A nanobody against an UpxY-family antitermination protein: changes at the paratope and their predicted effect

The surface covered by the binder is a mixed one. Its centre is a helix that presents acidic, basic and greasy side chains close together, and around this lie a second helix, some strand residues and loops carrying aromatic rings. The target is an UpxY family transcription antiterminator from Chitinophaga, and the sequence used may be one domain of it. The binder is a nanobody of 116 residues. Structures and outcomes alike were computed, not measured: wherever binding is discussed here, a model's prediction is meant. Both chains are numbered consecutively from their first residue, so nanobody positions do not follow an antibody scheme.

Target sequence: MMVNFRPAWFLIYTRPRQERKVCLLLSRMNIHFYLPLNKVSRQWKDRKKTINEPLFPSYVFVYITTMQEYYDSLHLDGVCNYVKFGKDLAKVEPEVVENIRLVVAMGTNVEVSYASFKQEEKMTIQDGPLSGLSCEIIRGSGKYRILVRVMLLKRNIVVDLPSSYVISSVHQ

Starting nanobody: QVQLQESGGGLVQAGGSLRLSCVASGRTYGIPLMVWFRQAPGKERKFVAAIDGSRTRYAESVKGRFTISRDNAKNTVHLQMNSLKPEDTAVYYCHSVDGEDGEKYWGKGTQVTVSS

In silico complex, binder last:
Amino acid sequence: MMVNFRPAWFLIYTRPRQERKVCLLLSRMNIHFYLPLNKVSRQWKDRKKTINEPLFPSYVFVYITTMQEYYDSLHLDGVCNYVKFGKDLAKVEPEVVENIRLVVAMGTNVEVSYASFKQEEKMTIQDGPLSGLSCEIIRGSGKYRILVRVMLLKRNIVVDLPSSYVISSVHQ
Amino acid sequence: QVQLQESGGGLVQAGGSLRLSCVASGRTYGIPLMVWFRQAPGKERKFVAAIDGSRTRYAESVKGRFTISRDNAKNTVHLQMNSLKPEDTAVYYCHSVDGEDGEKYWGKGTQVTVSS
């Protein structure tokens, strides 16, 4: 029994291409959510069109504060289920949601990677639009990339950084 | 649609203080992330501070000097800037991303000039 429900971030799994509809319904219920989107250009007929696509298709982050919000959101049209570990709802740390928002909002060449990453060095970005952000940095082949882990989905968000924006940090 | 309007910029001597405001209007549902950026002439925009719910983040160059806060009743985010330095001179922009449509919104900016 979940009589002592604690507010947290969770993930809702939705029907394909119903993420935005679910978000609209959540908004009407005053339930906090986050749908990370990526702006992409597509050739459409005779012109390019810029559209926003879900970074994680069929997934919406939700901040649920009561059992009632959980049940109400679960019954929304387009919602399949919540992501779980066994019988328990899988929680997402608030810092993960914040980092995703900031990186997606400010980053370039935002990609999702299914690769398994070893624990990377945390560094403070020294230059550019993300200056001052402390995050895991992947080094390789003359490039640096920001890594934001989404453990529940076994996926990572990877964003490009020029090496000139990063100074190897021992403790910054 | 979300519209962002900055105010509170101006000319100040080094060591002084300014308080910037960013008022959000339009659809403000589901927009918990508000970010301040600044852009010096000929430079890229740089992150200054962010507030996501009650959590705050700061660029290293402004930690301890700048404070971001939110007034939900007025749908306003503030940036209190203390101990200002000439290198803080820039146009300060308010930024947000709408959770419903994913569009990125920028204010028009407010000029901050710190004289030595």
């Amino acid at each position: 029994m979940m009589v002592n429900f604690r507010p947290a971030w969770f993930l809702i799994y939705t029907r394909p291409r119903q993420e935005r509809k679910v978000c609209l319904l959540l908004s009407r219920m005053n339930i906090h959510f986050y749908l990370p989107l990526n702006k992409v250009s597509r050739q459409w007929k005779d012109r390019k069109k810029t559209i926003n696509e879900p970074l994680f298709p069929s997934y919406v982050f939700v901040y649920i504060t009561t059992m009632q919000e959980y049940y109400d959101s679960l019954h929304l049209d387009g919602v399949c289920n919540y992501v779980k570990f066994g019988k328990d709802l899988a929680k997402v740390e608030p810092e993960v949601v914040e980092n995703i928002r900031l990186v997606v909002a400010m980053g370039t060449n935002v990609e999702v990677s299914y690769a398994s990453f070893k624990q990377e060095e945390k560094m403070t970005i020294q230059d550019g639009p993300l200056s001052g952000l402390s995050c895991e940095i992947i080094r390789g082949s003359g490039k640096y990339r920001i890594l934001v882990r989404v453990m529940l989905l076994k996926r990572n968000i990877v964003v490009d950084l020029p090496s000139s924006y990063v100074i190897s940090s021992v403790h910054q | 649609q979300v519209q962002l309007q900055e105010s509170g910029g101006g000319l100040v001597q080094a060591g002084g203080s300014l308080r910037l405001s960013c008022v959000a209007s339009g659809r403000t549902y589901g927009i918990p992330l508000m970010v301040w950026f600044r852009q010096a002439p000929g430079k890229e925009r740089k992150f200054v501070a962010a507030i996501d719910g009650s959590r705050t983040r700061y660029a290293e160059s402004v930690k301890g000097r700048f404070t971001i806060s939110r007034d939900n009743a007025k749908n306003t985010v503030h940036l209190q800037m203390n101990s200002l330095k000439p290198e803080d001179t820039a146009v300060y922009y308010c930024h947000s991303v709408d959770g419903e449509d994913g569009e990125k919104y920028w204010g028009k900016g407010t000029q901050v000039t710190v004289s030595s």

In the starting model, the central helix of the target supplied E98, N99, R101, L102, A105 and M106. From the binder's CDR1, P32 and L33 lay against R101. From CDR2, D52 paired with R101 but also sat close to the like-charged E98, R55 formed a salt bridge with E98, and R57 hydrogen-bonded to N99. From CDR3, E103 bridged to K39 and K104 reached the backbone of A105. Framework residue K46 paired with D127. Each variant below was compared with the parent, meaning the best design up to that point.

On the matter of D52F + G53P + G99D, binding was predicted to improve, and this variant became the parent. Positions 52 and 53 are in CDR2 and 99 is in CDR3. D52 had faced both E98 and R101; F52 lay against E98, R101 and L102, while D99 formed a new salt bridge with R101. P53 made no steady contact. A plausible reason is that an acid was removed from beside E98 while R101 kept an acidic partner, but the three changes were not separated.

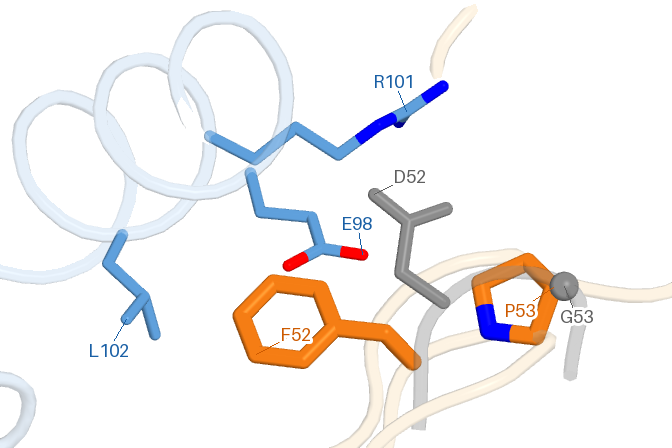
The D52F and G53P changes, with the old side chains in gray, the new ones in orange and target residues E98, R101 and L102 in blue. Dashes in these pictures mark polar contacts in a single prediction; only those that persist from model to model count as bonds in the text.

What F52R produced, where the target is concerned, was far weaker predicted binding, and the parent was kept. F52, in CDR2, had rested on E98, R101 and L102. With arginine in its place the model gave no reliable placement of the binder, so no new contacts can be read. The added positive charge may have been unwelcome near R101 of the target, even with E98 close by.

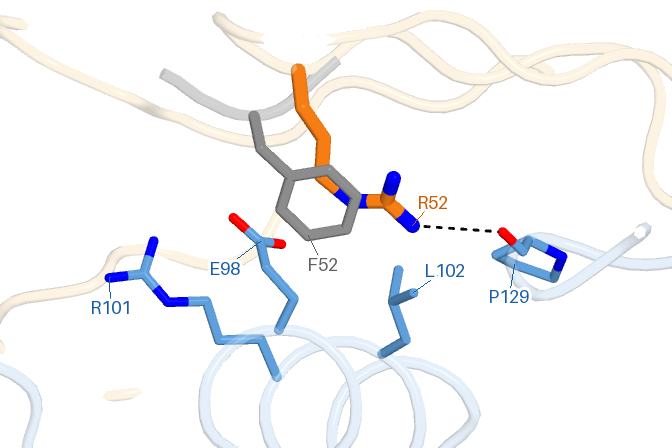
The F52R change, with target residues E98, R101, L102 and P129.

F52Y greatly weakened predicted binding, and the parent again stood. The change adds only a hydroxyl group to the ring that had covered E98, R101 and L102, yet the binder could no longer be placed with confidence. The parent's contacts do not explain so large a loss from so small a change.

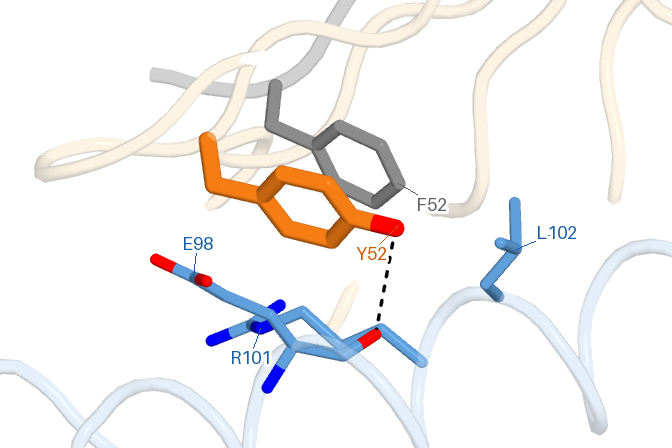
The F52Y change, with target residues E98, R101 and L102.

On the matter of P32G + R57Y + A59D, binding was predicted to suffer badly, and the parent was unchanged. P32 in CDR1 had lain against R101. In CDR2, R57 had held E98 by a salt bridge and N99 by a hydrogen bond, while A59 sat at the margin near S131. No trustworthy pose was obtained for the variant. Tyrosine cannot replace the positive charge that R57 offered E98, which may have contributed, but the share of each change is unknown.

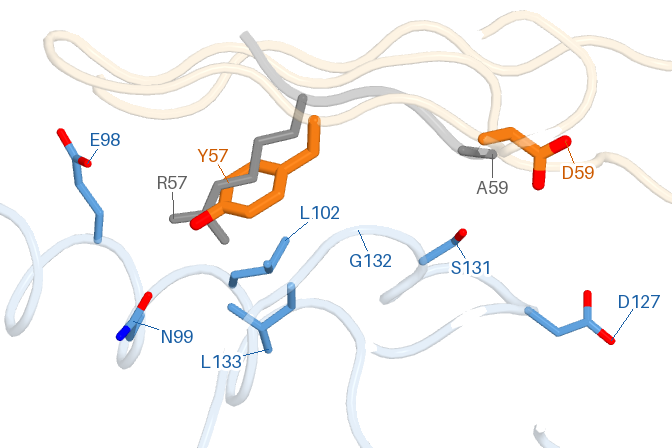
The R57Y and A59D changes, with target residues E98, N99, L102, D127, S131, G132 and L133.

What K104R produced, where the target is concerned, was essentially unaltered predicted binding, so the parent was retained. K104, in CDR3, had hydrogen-bonded through its side chain to the backbone of V104 and G107 and rested on A105. R104 bonded to the backbone of V104 and A105 instead. Both side chains are long and positively charged, which probably explains why one could stand in for the other.

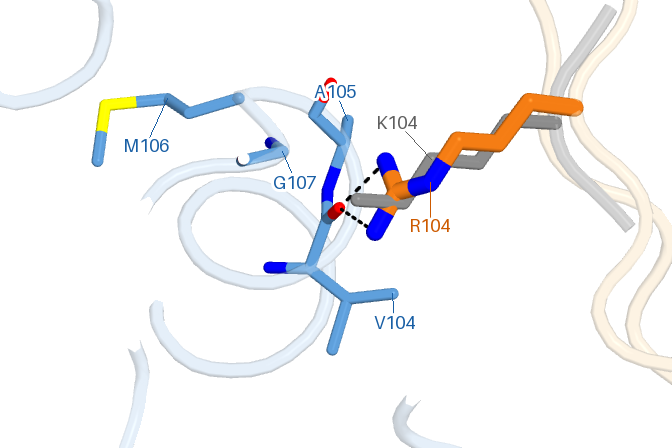
The K104R change, with target residues V104, A105, M106 and G107.

F52A had almost no effect on predicted binding, and the parent was kept. A52 touched only E98, without the reach of F52 to R101 and L102, and the binder shifted on the target. R55 lost its salt bridge with E98 and D101 its backbone hydrogen bond to N52; in return Y29 met H32, P53 met E98, and the backbone of S54 bonded to E98. The new contacts may have offset the old ones, which suggests that a ring at position 52 was not indispensable.

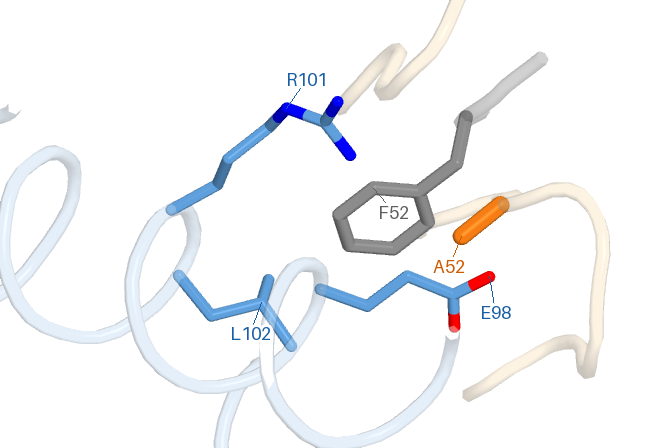
The F52A change, with target residues E98, R101 and L102.

On the matter of S54N, binding was predicted to be practically unaffected, and the parent remained. S54, in CDR2, had only grazed E98, and N54 came no more than marginally near Y63. One small polar side chain replaced another at the edge of the interface, so little change is unsurprising.

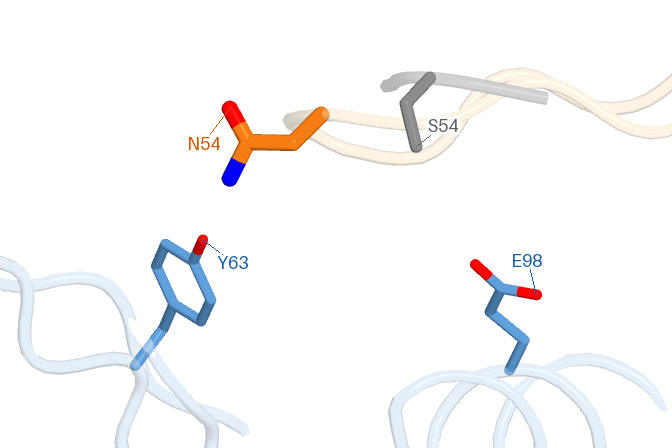
The S54N change, with target residues Y63 and E98.

What Y58S produced, where the target is concerned, was nearly unaltered predicted binding, and the parent was not replaced. Y58 is also in CDR2 but made no steady contact with the target, and neither did S58. Losing a large aromatic side chain probably mattered little because it had not been touching the target.

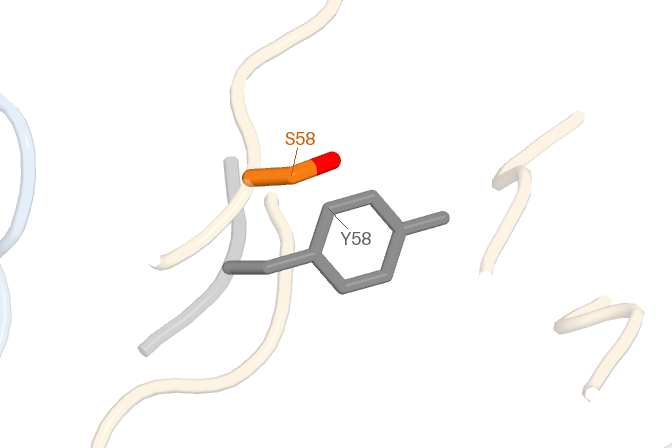
The Y58S change, with no target residue close enough to be drawn.

L33Y left predicted binding about where it was, and the parent stood. L33, in CDR1, had covered R101 and L102; Y33 kept only R101. Around it, V35 and F47 took up contact with L102 and P53 with H32, whereas P32 lost R101, R57 lost L102 and H95 lost its hydrogen bond to the backbone of A105. Gains and losses may have roughly cancelled, with the tyrosine ring still able to lie against R101.

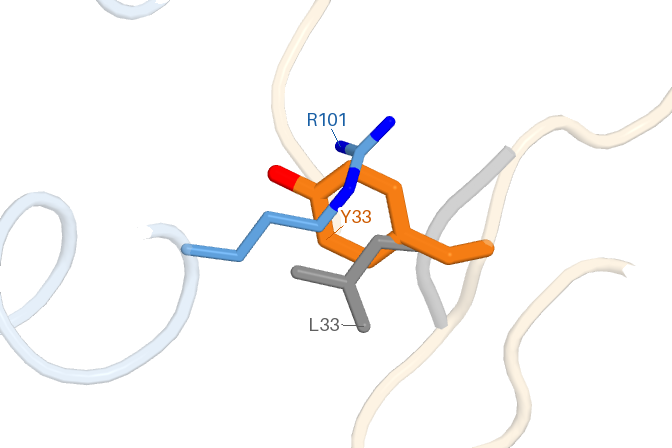
The L33Y change, with the old binder laid onto the new pose and target residue R101.

On the matter of F52Y + V97F + G102L, binding was predicted to suffer severely, and the parent was kept. V97 in CDR3 had rested on A105, and G102, in the same loop, had lain at the fringe near L37 and N52. The variant had no dependable pose. F52Y alone had already brought a loss of this order, so nothing can be concluded about V97F or G102L, although both put more bulk into the loop.

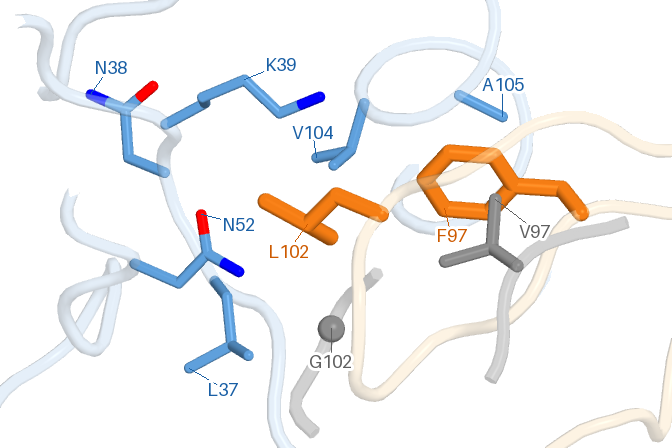
The V97F and G102L changes, with target residues L37, N38, K39, N52, V104 and A105.

What P32M + A50F + E103R produced, where the target is concerned, was weaker predicted binding, and the parent was unchanged. M32 in CDR1 had only marginal contact with R101, while F50 in CDR2 gained L102. In CDR3, E103 had bridged to K39 and hydrogen-bonded to N52, but R103 held neither. L33 also lost R101 and R57 lost N99. Swapping an acid for a base opposite K39 is a likely source of harm, though the changes were made together and none can be singled out.

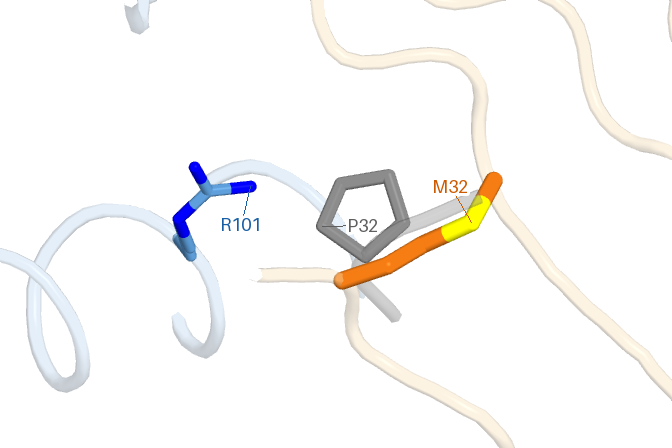
The P32M change, with target residue R101.

F52P weakened predicted binding, and the parent was retained. P52 touched E98 but not R101 or L102, and the binder shifted. D99 gained Y34, while R55 lost its salt bridge with E98 and R57 its contact with L102. F52A had also cost the R55 salt bridge without a comparable penalty, so that loss alone does not account for the result; proline's rigidity may have limited how the loop could adjust.

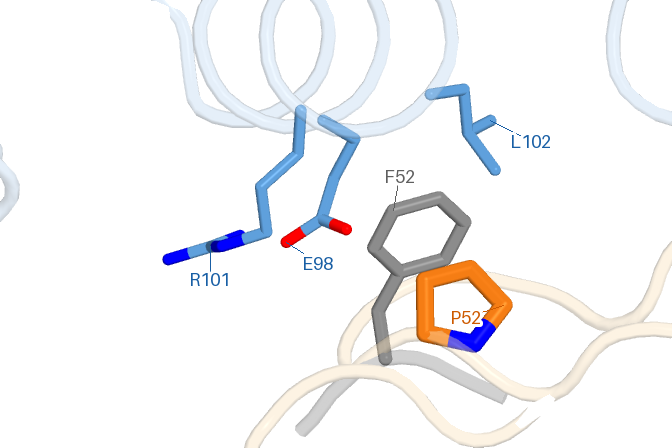
The F52P change, with target residues E98, R101 and L102.

On the matter of L33D, binding was predicted to improve, and this variant became the parent. L33 had covered R101 and L102, whereas D33 formed a salt bridge with R101. V35 and F47 now reached L102 and P53 reached W9, at the cost of P32's contact with R101, R57's with L102 and the bond from H95 to the backbone of A105. L33Y had rearranged its surroundings in much the same way without a gain, so the acid's charge opposite R101 is the likeliest reason.

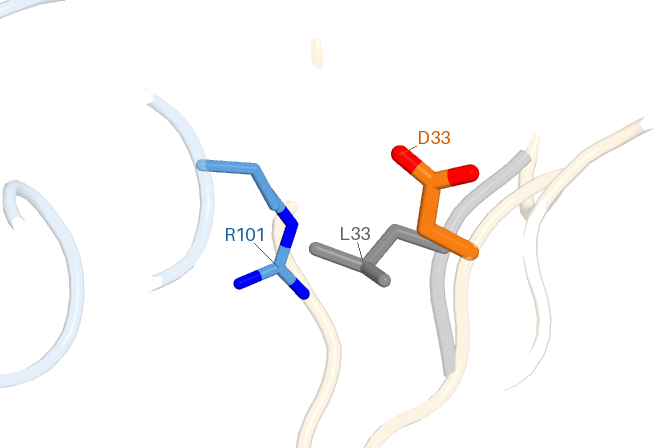
The L33D change, with the old binder laid onto the new pose and target residue R101.

What D98V produced, where the target is concerned, was tighter predicted binding, and the variant was carried forward as the parent. D98, in CDR3, had made no steady contact; V98 came marginally near F33. Elsewhere in the loop, H95 gained a hydrogen bond to R101 and E100 came to rest on L24. A greasy side chain probably suits the neighbourhood of F33 better than a charged one, although the direct contact was slight.

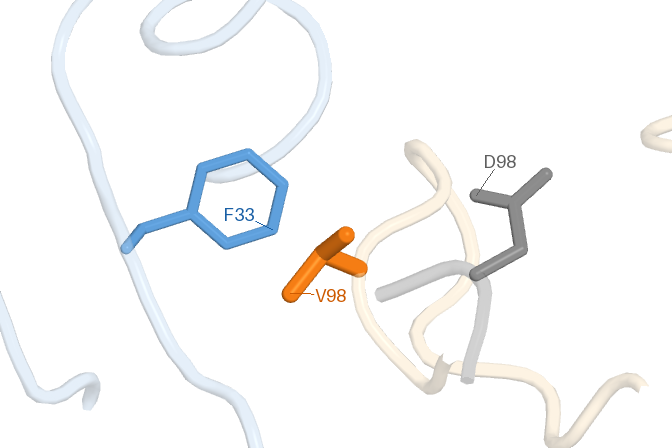
The D98V change, with target residue F33.

R57N greatly weakened predicted binding, and the parent stood. R57, in CDR2, had held E98 by a salt bridge and N99 by a hydrogen bond; N57 kept neither. F47 lost its backbone pairing with P129 and H95 its backbone hydrogen bond to R101, while K104 gained A105. Asparagine is shorter and uncharged, so it probably could not replace arginine's hold on E98.

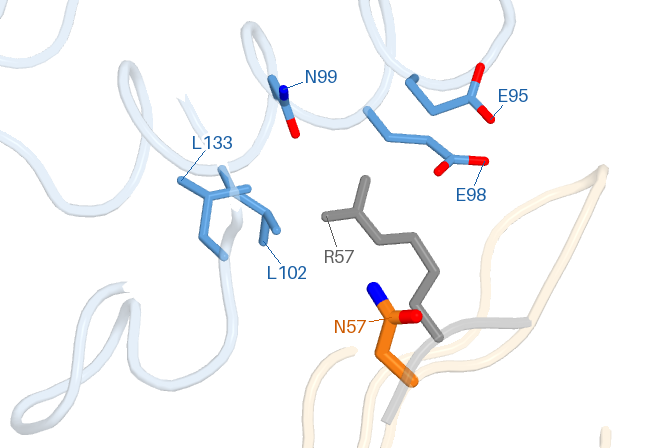
The R57N change, with target residues E95, E98, N99, L102 and L133.

The best design overall was therefore the parent carrying D52F, G53P, G99D, L33D and D98V. It was predicted to bind far better than the starting nanobody, with moderate confidence in its interface.

Final nanobody: QVQLQESGGGLVQAGGSLRLSCVASGRTYGIPDMVWFRQAPGKERKFVAAIFPSRTRYAESVKGRFTISRDNAKNTVHLQMNSLKPEDTAVYYCHSVVDEDGEKYWGKGTQVTVSS

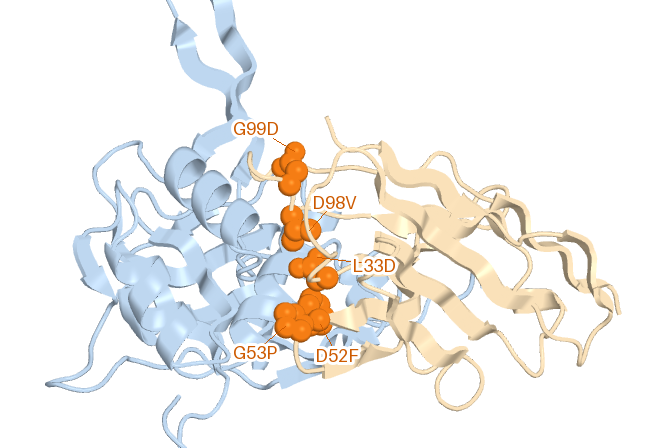
The whole final complex, with the target in pale blue, the binder in pale orange and the side chains that differ from the start as orange spheres.

What this target wants from a binder, as far as the predictions go, is charge matched to the central helix, with greasy contacts around it. They favor an acid at position 33, facing R101, where leucine and tyrosine did less well. They favor keeping arginine at 57 for E98 and N99: asparagine alone was costly, and tyrosine appeared in a failed combination. R55 also pairs with E98 in the final model, but was never changed. Position 52 accepted phenylalanine or alanine about equally, while proline was worse and arginine and tyrosine much worse; the aspartate there was replaced only alongside G53P and G99D, so its own cost remains uncertain. Valine was preferred to aspartate at 98, near F33. A long basic side chain served at 104, whether lysine or arginine. An acid at 103 seems sensible near K39 and N52, though its replacement was tried only in company. Positions 54 and 58 tolerated the single changes made there and appear to carry little of the predicted binding. Above all, the predictions advise against giving up the basic partner of E98 or setting a positive charge at position 52, beside R101.